# A helical minibinder against a HicB family protein

## The starting interface

The starting design was a 92-residue minibinder modelled against a putative RNase H-like HicB family nuclease from Actinomycetes. All structures and changes in binding described here were predicted, and none was measured.

Target sequence: MSTYQAVAEREGAWWAVTVPELPGVFTQGRTWAQAQEMARDAIASMLDVDPEHVDVELVPILPDHGETAIEALQAARDRKRAAVAAEAQAMRDAIDRLKAAGVSVRDAGAILGISYQRVSQLSAGSSG

Starting design: SERRLAFKVYLLVHEEYLDALRRYRRRRREVRRKLSGPEQREALKALRREVRQRYAEILGRQEEEWRATATTPEDLRIVEILAEARDQYERR

Modelled complex:
């Protein structure tokens, strides 16, 4: 499975597609989904493989660098995902410390702002 | 600016490329319906070869036309892109 980045920009009613890694590959689509499908088929034809062996990351180019806003959104989503993972780890660590201090599951829940059932559930997952 | 030059090449070839790819996709549906196993795989490979040959043909014609009148560094770079692309298709 090979992943190729393809660049799509508006040209009239079409998404015009170029592929930086494969300079001879050009295609187009009326919709984003069609442009992706056409890019996959065009790349697969160049490489002489079935399209199912090609993965395409289609990236838009927009007026006044509008794609920068989309990039910023993706970066924010990545930060949110990382923060959610960090919170989950901090919660487990807090529960472990409260348990080690002899704090009941019910009191730990009250302290941490979650149900005691949730404390119990998270405690069971951290048993070593 | 390589992206801008690639877009200019797109404008030169996109209509004929689209026609070739649409024909390939139509014939691919027929092959998948009519054939199976090794026979289907060979027929699909032949169709992809036809597409690559058509693309090389389109690129070669555009290269010849642009080379005949190229005078600026940008024009010469477009000729290079067309030639490199044609060579890629011909080697596959």
């Amino acid at each position: 499975m090979s992943t190729y980045q393809a660049v799509a920009e508006r040209e009239g009613a079409w998404w015009a597609v170029t592929v930086p890694e494969l300079p001879g590959v050009f295609t187009q689509g009326r919709t984003w989904a069609q442009a992706q499908e056409m890019a996959r088929d065009a790349i697969a034809s160049m490489l002489d493989v079935d399209p199912e062996h090609v993965d395409v990351e289609l990236v838009p180019i927009l007026p006044d660098h509008g794609e920068t806003a989309i990039e910023a959104l993706q970066a924010a989503r990545d930060r949110k995902r990382a923060a959610v993972a960090a919170e989950a780890q901090a919660m487990r660590d807090a529960i472990d410390r409260l348990k080690a201090a002899g704090v009941s599951v019910r009191d730990a829940g009250a302290i941490l702002g979650i149900s005691y059932q949730r404390v119990s559930q998270l405690s069971a997952g951290s048993s070593g | 600016s390589e992206r801008r030059l690639a877009f200019k090449v797109y404008l030169l070839v996109h209509e004929e490329y689209l026609d070739a790819l649409r024909r390939y996709r139509r014939r691919r549906r027929e092959v998948r319906r009519k054939l199976s196993g090794p026979e289907q795989r060979e027929a699909l490979k032949a169709l992809r070869r036809e597409v690559r040959q058509r693309y090389a043909e389109i690129l070669g014609r555009q290269e010849e036309e642009w080379r005949a009148t190229a005078t600026t560094p940008e024009d010469l770079r477009i000729v290079e892109i067309l030639a490199e692309a044609r060579d890629q298709y011909e080697r596959r």

Binder helix 1 lay across the target's strands and the loop residue Phe26, then reached a target helix bearing Glu37, Met38 and Asp41. Arginines on binder helix 2 met target Ser45 and the acidic loop at Asp48, while helix 3 touched target Gly24 and Met46. Each mutant was made from, and compared with, the best design so far, called the baseline.

## The strands, the Phe26 loop and Met38

In the presence of phenylalanine 7 to methionine, predicted binding appeared diminished. On helix 1, Phe7 had rested against target Glu9, Glu11 and Ala16, whereas methionine reached only Ala16. The flexible chain probably covered the strands less well than the flat ring. The mutation was dropped.

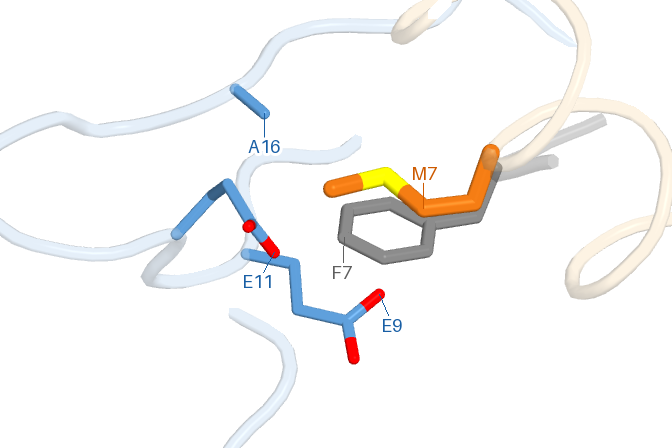
Phenylalanine 7 to methionine beside target Glu9, Glu11 and Ala16, with the old side chain gray, the new one orange and target residues blue. Here and below, any dashes link polar atoms that lie close in one sampled model; the text follows the consensus of the predictions, so the two can differ.

There was reason to expect that alanine 85 to arginine made binding much weaker. The helix 3 alanine had only grazed target Pro23 and Gly24. Arginine pressed against both and Phe26 and hydrogen-bonded to the Pro23 backbone, but helix 1 lost packing on target Glu9, Thr18 and Ile61. The added bulk may have disturbed the seating of that helix.

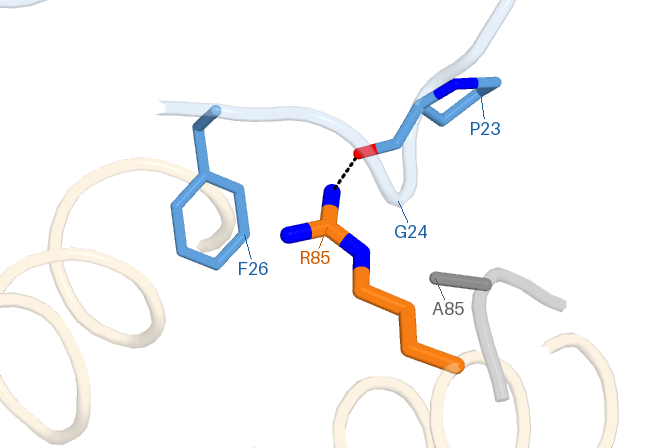
Alanine 85 to arginine beside target Pro23, Gly24 and Phe26.

Leucine 11 to isoleucine, valine 13 to serine, arginine 25 to lysine and arginine 32 to valine, all on helix 1: a large predicted impairment. Position 11 moved from target Glu11 to Trp14, Ser13 lost target Phe26, and Val32 gave up a faint touch on target Pro51. Lys25 kept the salt bridge to target Glu37, but neither it nor binder Arg28 still paired with Asp41. Lost nonpolar cover and charge pairing could both have contributed.

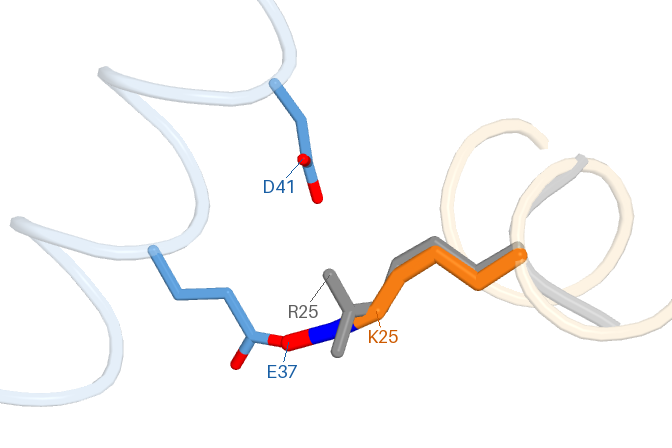
Arginine 25 to lysine near target Glu37 and Asp41, with the old binder laid onto the new pose.

Swapping arginine 3 to glutamine was predicted to leave an equally good binder. Near the start of helix 1, a salt bridge to target Glu9 gave way to a hydrogen bond with Thr18 and packing on Val7, while contact with Ile61 remained. The exchange seemed even, and the starting design stayed the baseline.

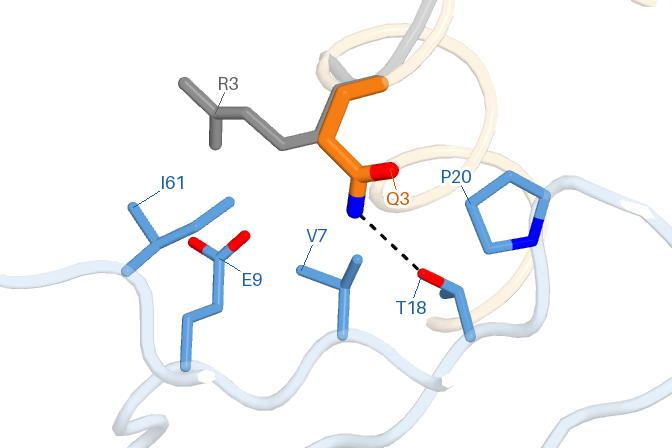
Arginine 3 to glutamine among target Val7, Glu9, Thr18 and Ile61.

With leucine 18 changed to tryptophan, modelled binding appeared enhanced. Midway along helix 1, leucine had touched target Trp14 and Gln28. The larger indole kept those contacts and reached target Met38, plausibly helping by spanning the surface between the strands and the helix. Binder Arg32 also gained a salt bridge to target Glu52. This mutant became the baseline.

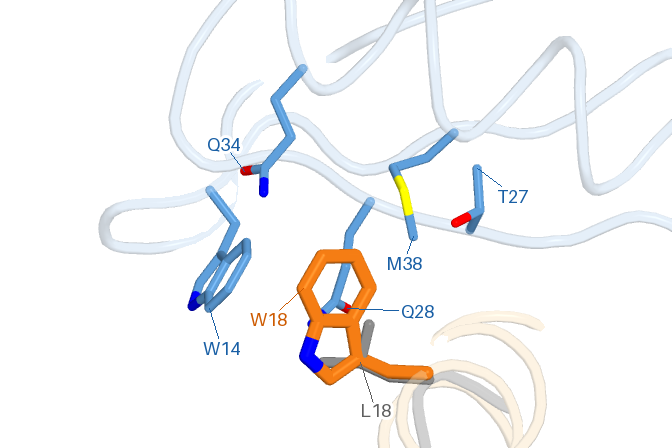
Leucine 18 to tryptophan beside target Trp14, Gln28 and Met38.

Together, alanine 6 to leucine, phenylalanine 7 to methionine, tyrosine 17 to phenylalanine and leucine 21 to glutamine were expected to make binding stronger. Leu6 extended its packing from target Thr18 to Pro23 and Phe26. Gln21 stayed against target Met38 and traded packing on Asp41 and Ala42 for hydrogen bonds to Thr27 and the Met38 backbone, which a leucine side chain cannot form. Phe17 held target Phe26 but, lacking a hydroxyl, lost the bond to the Gly24 backbone.

Met7, earlier unfavorable alone, again touched only target Ala16, so the other changes may have outweighed it. No single mutation could be credited, and all four entered the baseline.

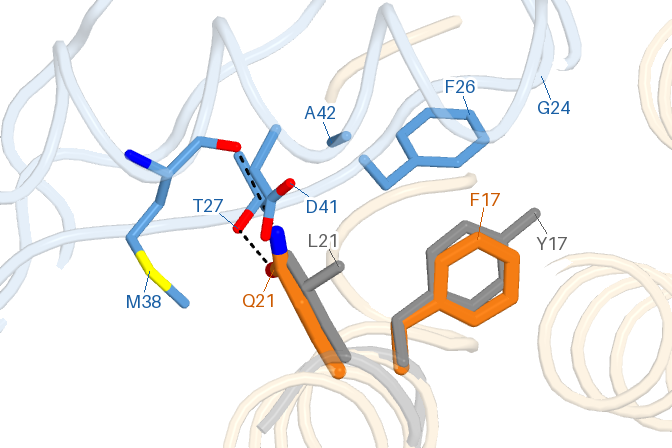
Leucine 21 to glutamine and tyrosine 17 to phenylalanine near target Gly24, Phe26, Thr27 and Met38.

## The acidic patch and the central contacts

Leucine 6 to phenylalanine, arginine 28 to tyrosine, arginine 48 to leucine and tyrosine 89 to valine: a probable impairment in the prediction. Tyr28 could not keep the salt bridge to target Asp41, nor Leu48 those to target Asp48 and Asp50. Phe6 lost target Thr18, and Val89 lost the hydrogen bond to the target's Gly24 backbone. Removing positive charge opposite an acidic surface was a likely cost, though it was not isolated.

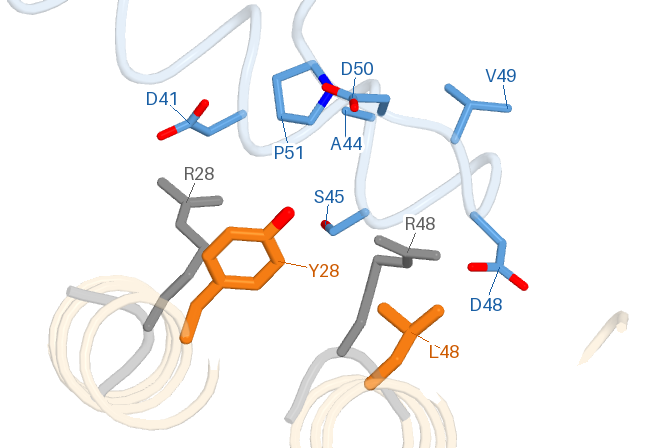
Arginine 48 to leucine and arginine 28 to tyrosine near target Asp41, Asp48 and Asp50.

Swapping tyrosine 10 to glutamine, arginine 25 to glutamate, arginine 28 to alanine and leucine 59 to valine was predicted to leave a weaker binder. Gln10 stayed well engaged, hydrogen-bonding to target Gln28 and the Thr27 backbone, and position 59 had no lasting contact before or after. The salt bridges to target Glu37 and Asp41 vanished, however, and Glu25 brought a negative charge close to Asp41. Electrostatics again offered a plausible explanation.

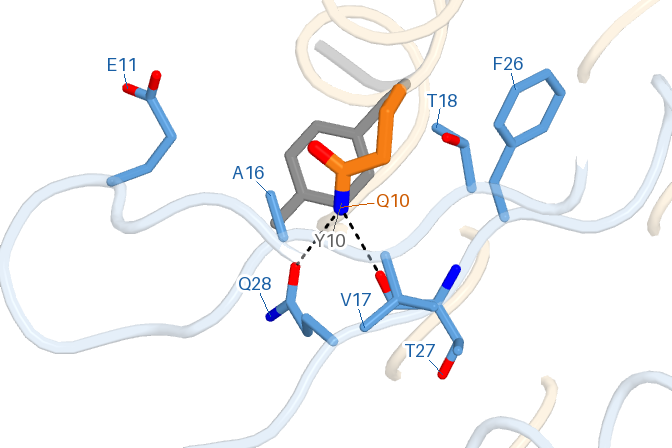
Tyrosine 10 to glutamine among target Ala16, Phe26, Thr27 and Gln28.

In the presence of arginine 52 to tryptophan, computed binding appeared unaffected. The new helix 2 residue retained a hydrogen bond to the target's Ser45 backbone and packing on Asp48. Its bond to the Met46 backbone went, but binder Arg92 supplied one, perhaps in compensation. Binder Arg48 lost its salt bridge to target Asp50 without evident net cost. The baseline was kept.

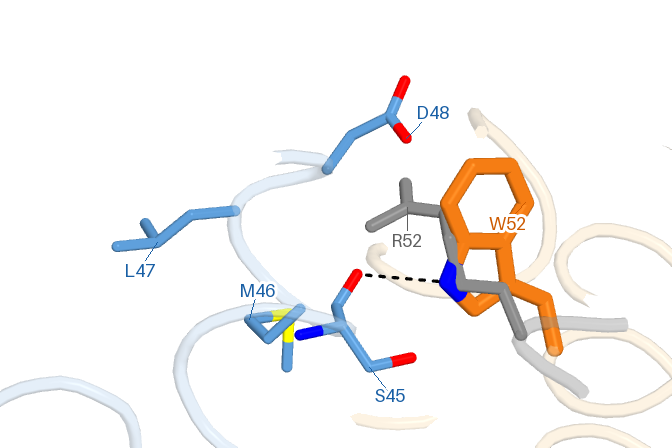
Arginine 52 to tryptophan beside target Ser45, Met46 and Asp48.

There was reason to expect that valine 9 to alanine, valine 13 to phenylalanine, tryptophan 18 to isoleucine and arginine 52 to proline made binding far weaker. Positions 9 and 13 both lost target Phe26, although one shrank and the other grew. Ile18 kept the same partners as tryptophan, while Pro52 scarcely reached target Ser45. Proline lacks the backbone amide hydrogen that a helix uses, so strain in helix 2 may have compounded the lost packing.

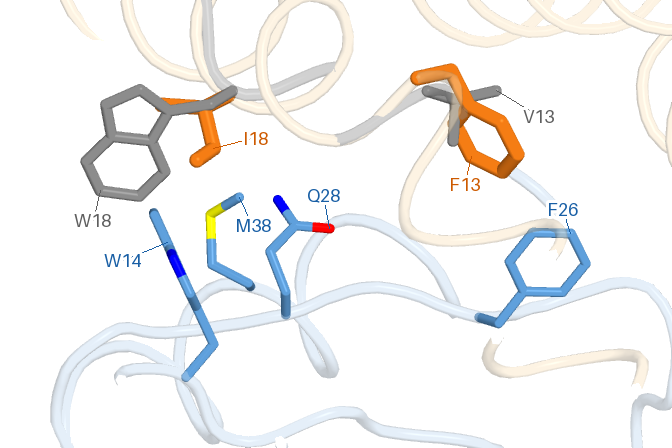
Tryptophan 18 to isoleucine and valine 13 to phenylalanine near target Trp14, Phe26 and Met38, with the old binder laid onto the new pose.

## Around target Glu9, Ser45 and Gln28

Arginine 3 to tyrosine: a probable wash for predicted binding. Tyrosine replaced the salt bridge to target Glu9 with a hydrogen bond and lay against Val7 and Ile61. Binder Arg4 took over the pairing with Glu9, which may have cushioned the change. The mutation was not retained.

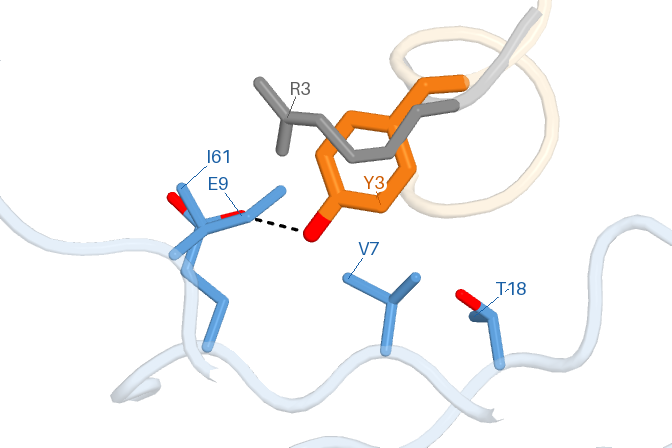
Arginine 3 to tyrosine beside target Val7, Glu9 and Ile61.

Swapping tyrosine 55 to arginine was expected to leave the binder about as good as before. On helix 2, a marginal contact with target Ser45 became a hydrogen bond, but binder Leu6 lost its packing on target Thr18, Pro23 and Phe26. Gains and losses possibly cancelled, and Tyr55 stayed.

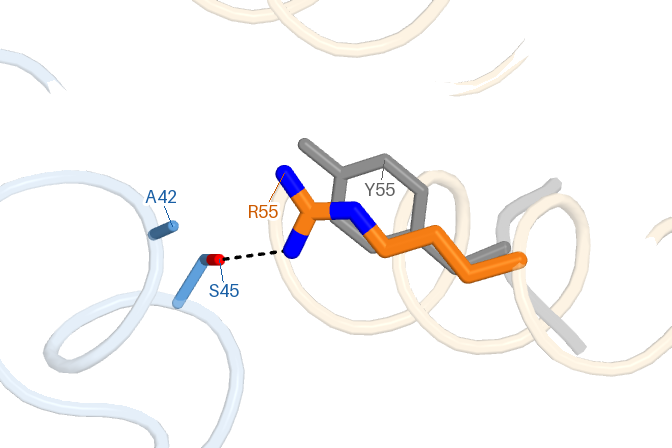
Tyrosine 55 to arginine near target Ala42 and Ser45.

With arginine 3 changed to glutamate, modelled binding appeared essentially unchanged. Glutamate gave up both the salt bridge to target Glu9 and the packing on Ile61, and found no stable partner. Since even charge reversal was tolerated, the contacts at this position probably contributed little. The baseline stood.

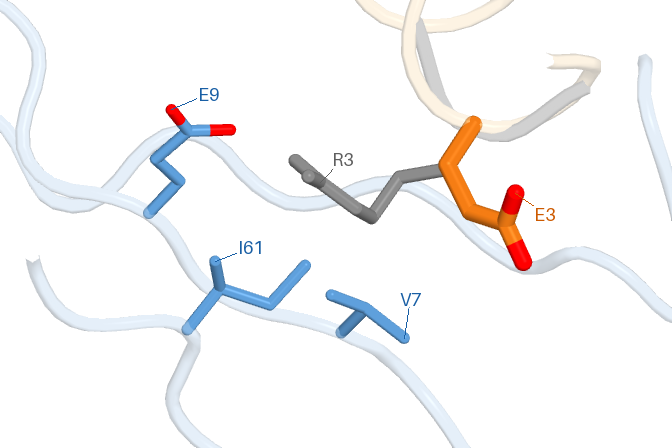
Arginine 3 to glutamate near target Val7, Glu9 and Ile61.

Tyrosine 10 to leucine, histidine 14 to glutamine, valine 51 to tyrosine and arginine 52 to glutamate were together expected to make binding much weaker. Leu10 and Gln14 both engaged target Trp14 and Gln28, Tyr51 reached target Asp41, and binder Glu52 hydrogen-bonded to target Ser45. Yet the binder shifted as a whole, losing packing on target Thr18, Pro23 and Ile61. The local contacts did not explain so large a drop, though the shift or the new negative charge near the acidic loop might have.

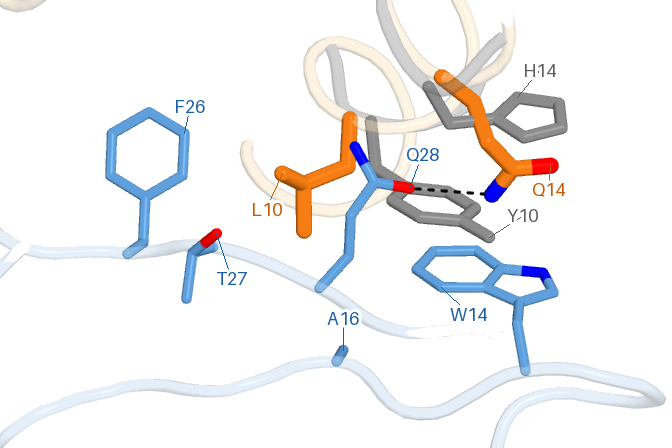
Tyrosine 10 to leucine and histidine 14 to glutamine near target Trp14, Phe26 and Gln28, with the old binder laid onto the new pose.

## The target helix and the Pro23 loop

Arginine 3 to glutamine, glutamine 21 to methionine, glutamine 88 to glycine and glutamate 90 to leucine: a predicted wash. Met21 lay against target Met38 and Asp41 without glutamine's hydrogen bonds, suggesting that packing could stand in for them. Gln3 again bonded to target Thr18, Gly88 nearly lost target Met46, and position 90 remained out of contact. None was carried forward.

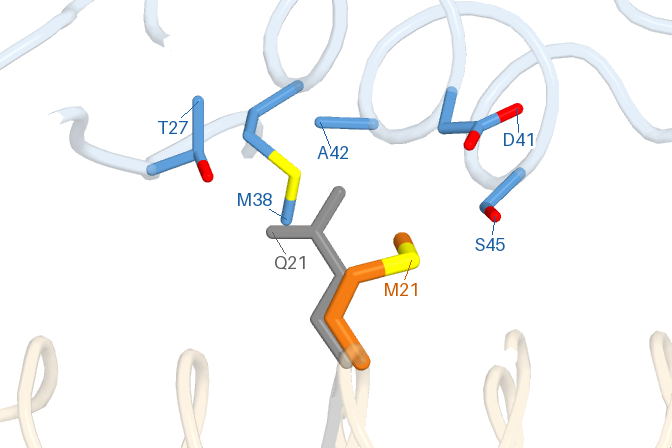
Glutamine 21 to methionine among target Thr27, Met38 and Asp41.

Swapping leucine 6 to glutamate left an equally good binder in the prediction. Leucine had nestled against target Thr18, Pro23 and Phe26, whereas glutamate only brushed Thr18 and Phe26. New contacts elsewhere, including binder Tyr24 on target Ser45, may have compensated. Leu6 was kept, although its packing seemed dispensable.

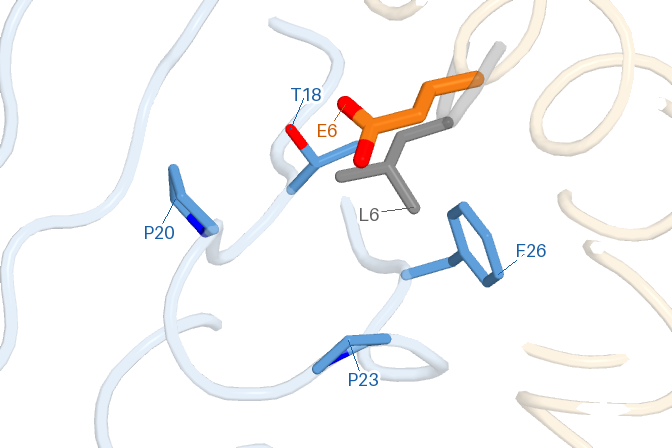
Leucine 6 to glutamate beside target Thr18, Pro23 and Phe26.

In the presence of arginine 28 to lysine, predicted binding appeared unaffected. Lysine preserved the salt bridge from helix 1 to target Asp41, and binder Gln21 added a hydrogen bond to the same aspartate. Either positive side chain seemed to serve here, and the arginine remained.

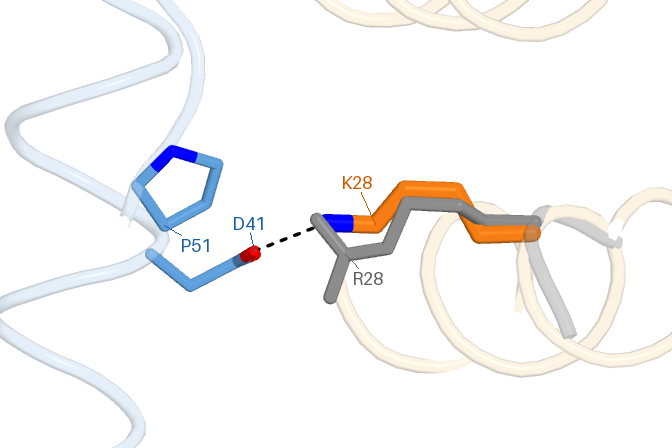
Arginine 28 to lysine near target Asp41 and Pro51.

There was reason to expect that alanine 85 to glycine made binding neither stronger nor weaker. Alanine had skimmed target Gly24, and glycine lay just as lightly against Pro23, Gly24 and Met46. Set beside the earlier arginine mutant, this suggested that a small residue suited the spot. The baseline did not change.

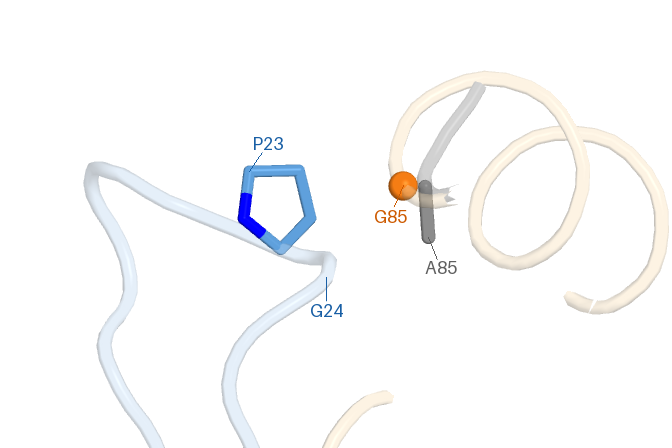
Alanine 85 to glycine beside target Pro23 and Gly24.

## The whole interface

The best design combined leucine 18 to tryptophan with alanine 6 to leucine, phenylalanine 7 to methionine, tyrosine 17 to phenylalanine and leucine 21 to glutamine. It was predicted to bind better than the starting design, with a confidently modelled interface.

Final design: SERRLLMKVYLLVHEEFWDAQRRYRRRRREVRRKLSGPEQREALKALRREVRQRYAEILGRQEEEWRATATTPEDLRIVEILAEARDQYERR

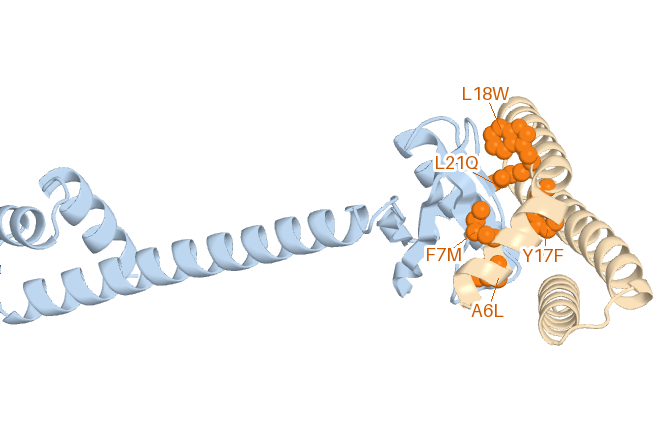
The final complex, with the target pale blue, the binder pale orange and side chains that differ from the start as orange spheres.

The predictions favored a binder whose helix 1 covered target Phe26 with nonpolar and aromatic side chains, here Val9, Tyr10, Val13 and Phe17. A large aromatic at position 18, spanning target Trp14, Gln28 and Met38, gave the only gain traced to a single mutation. They also favored positive residues at binder positions 25, 28 and 48, opposite target Glu37, Asp41 and Asp48, with lysine acceptable at 28. The case for both the Phe26 cover and these charges rested on combined mutants.

Binder positions 3 and 6 were permissive, 21 accepted glutamine or methionine, and 52 accepted arginine or tryptophan. The predictions disfavored arginine in place of a small residue at 85, and methionine at 7 when introduced alone. They also went against combinations that took binder positions 9 or 13 off target Phe26, removed or reversed the positive charges at 25, 28 and 48, or put proline or glutamate at 52.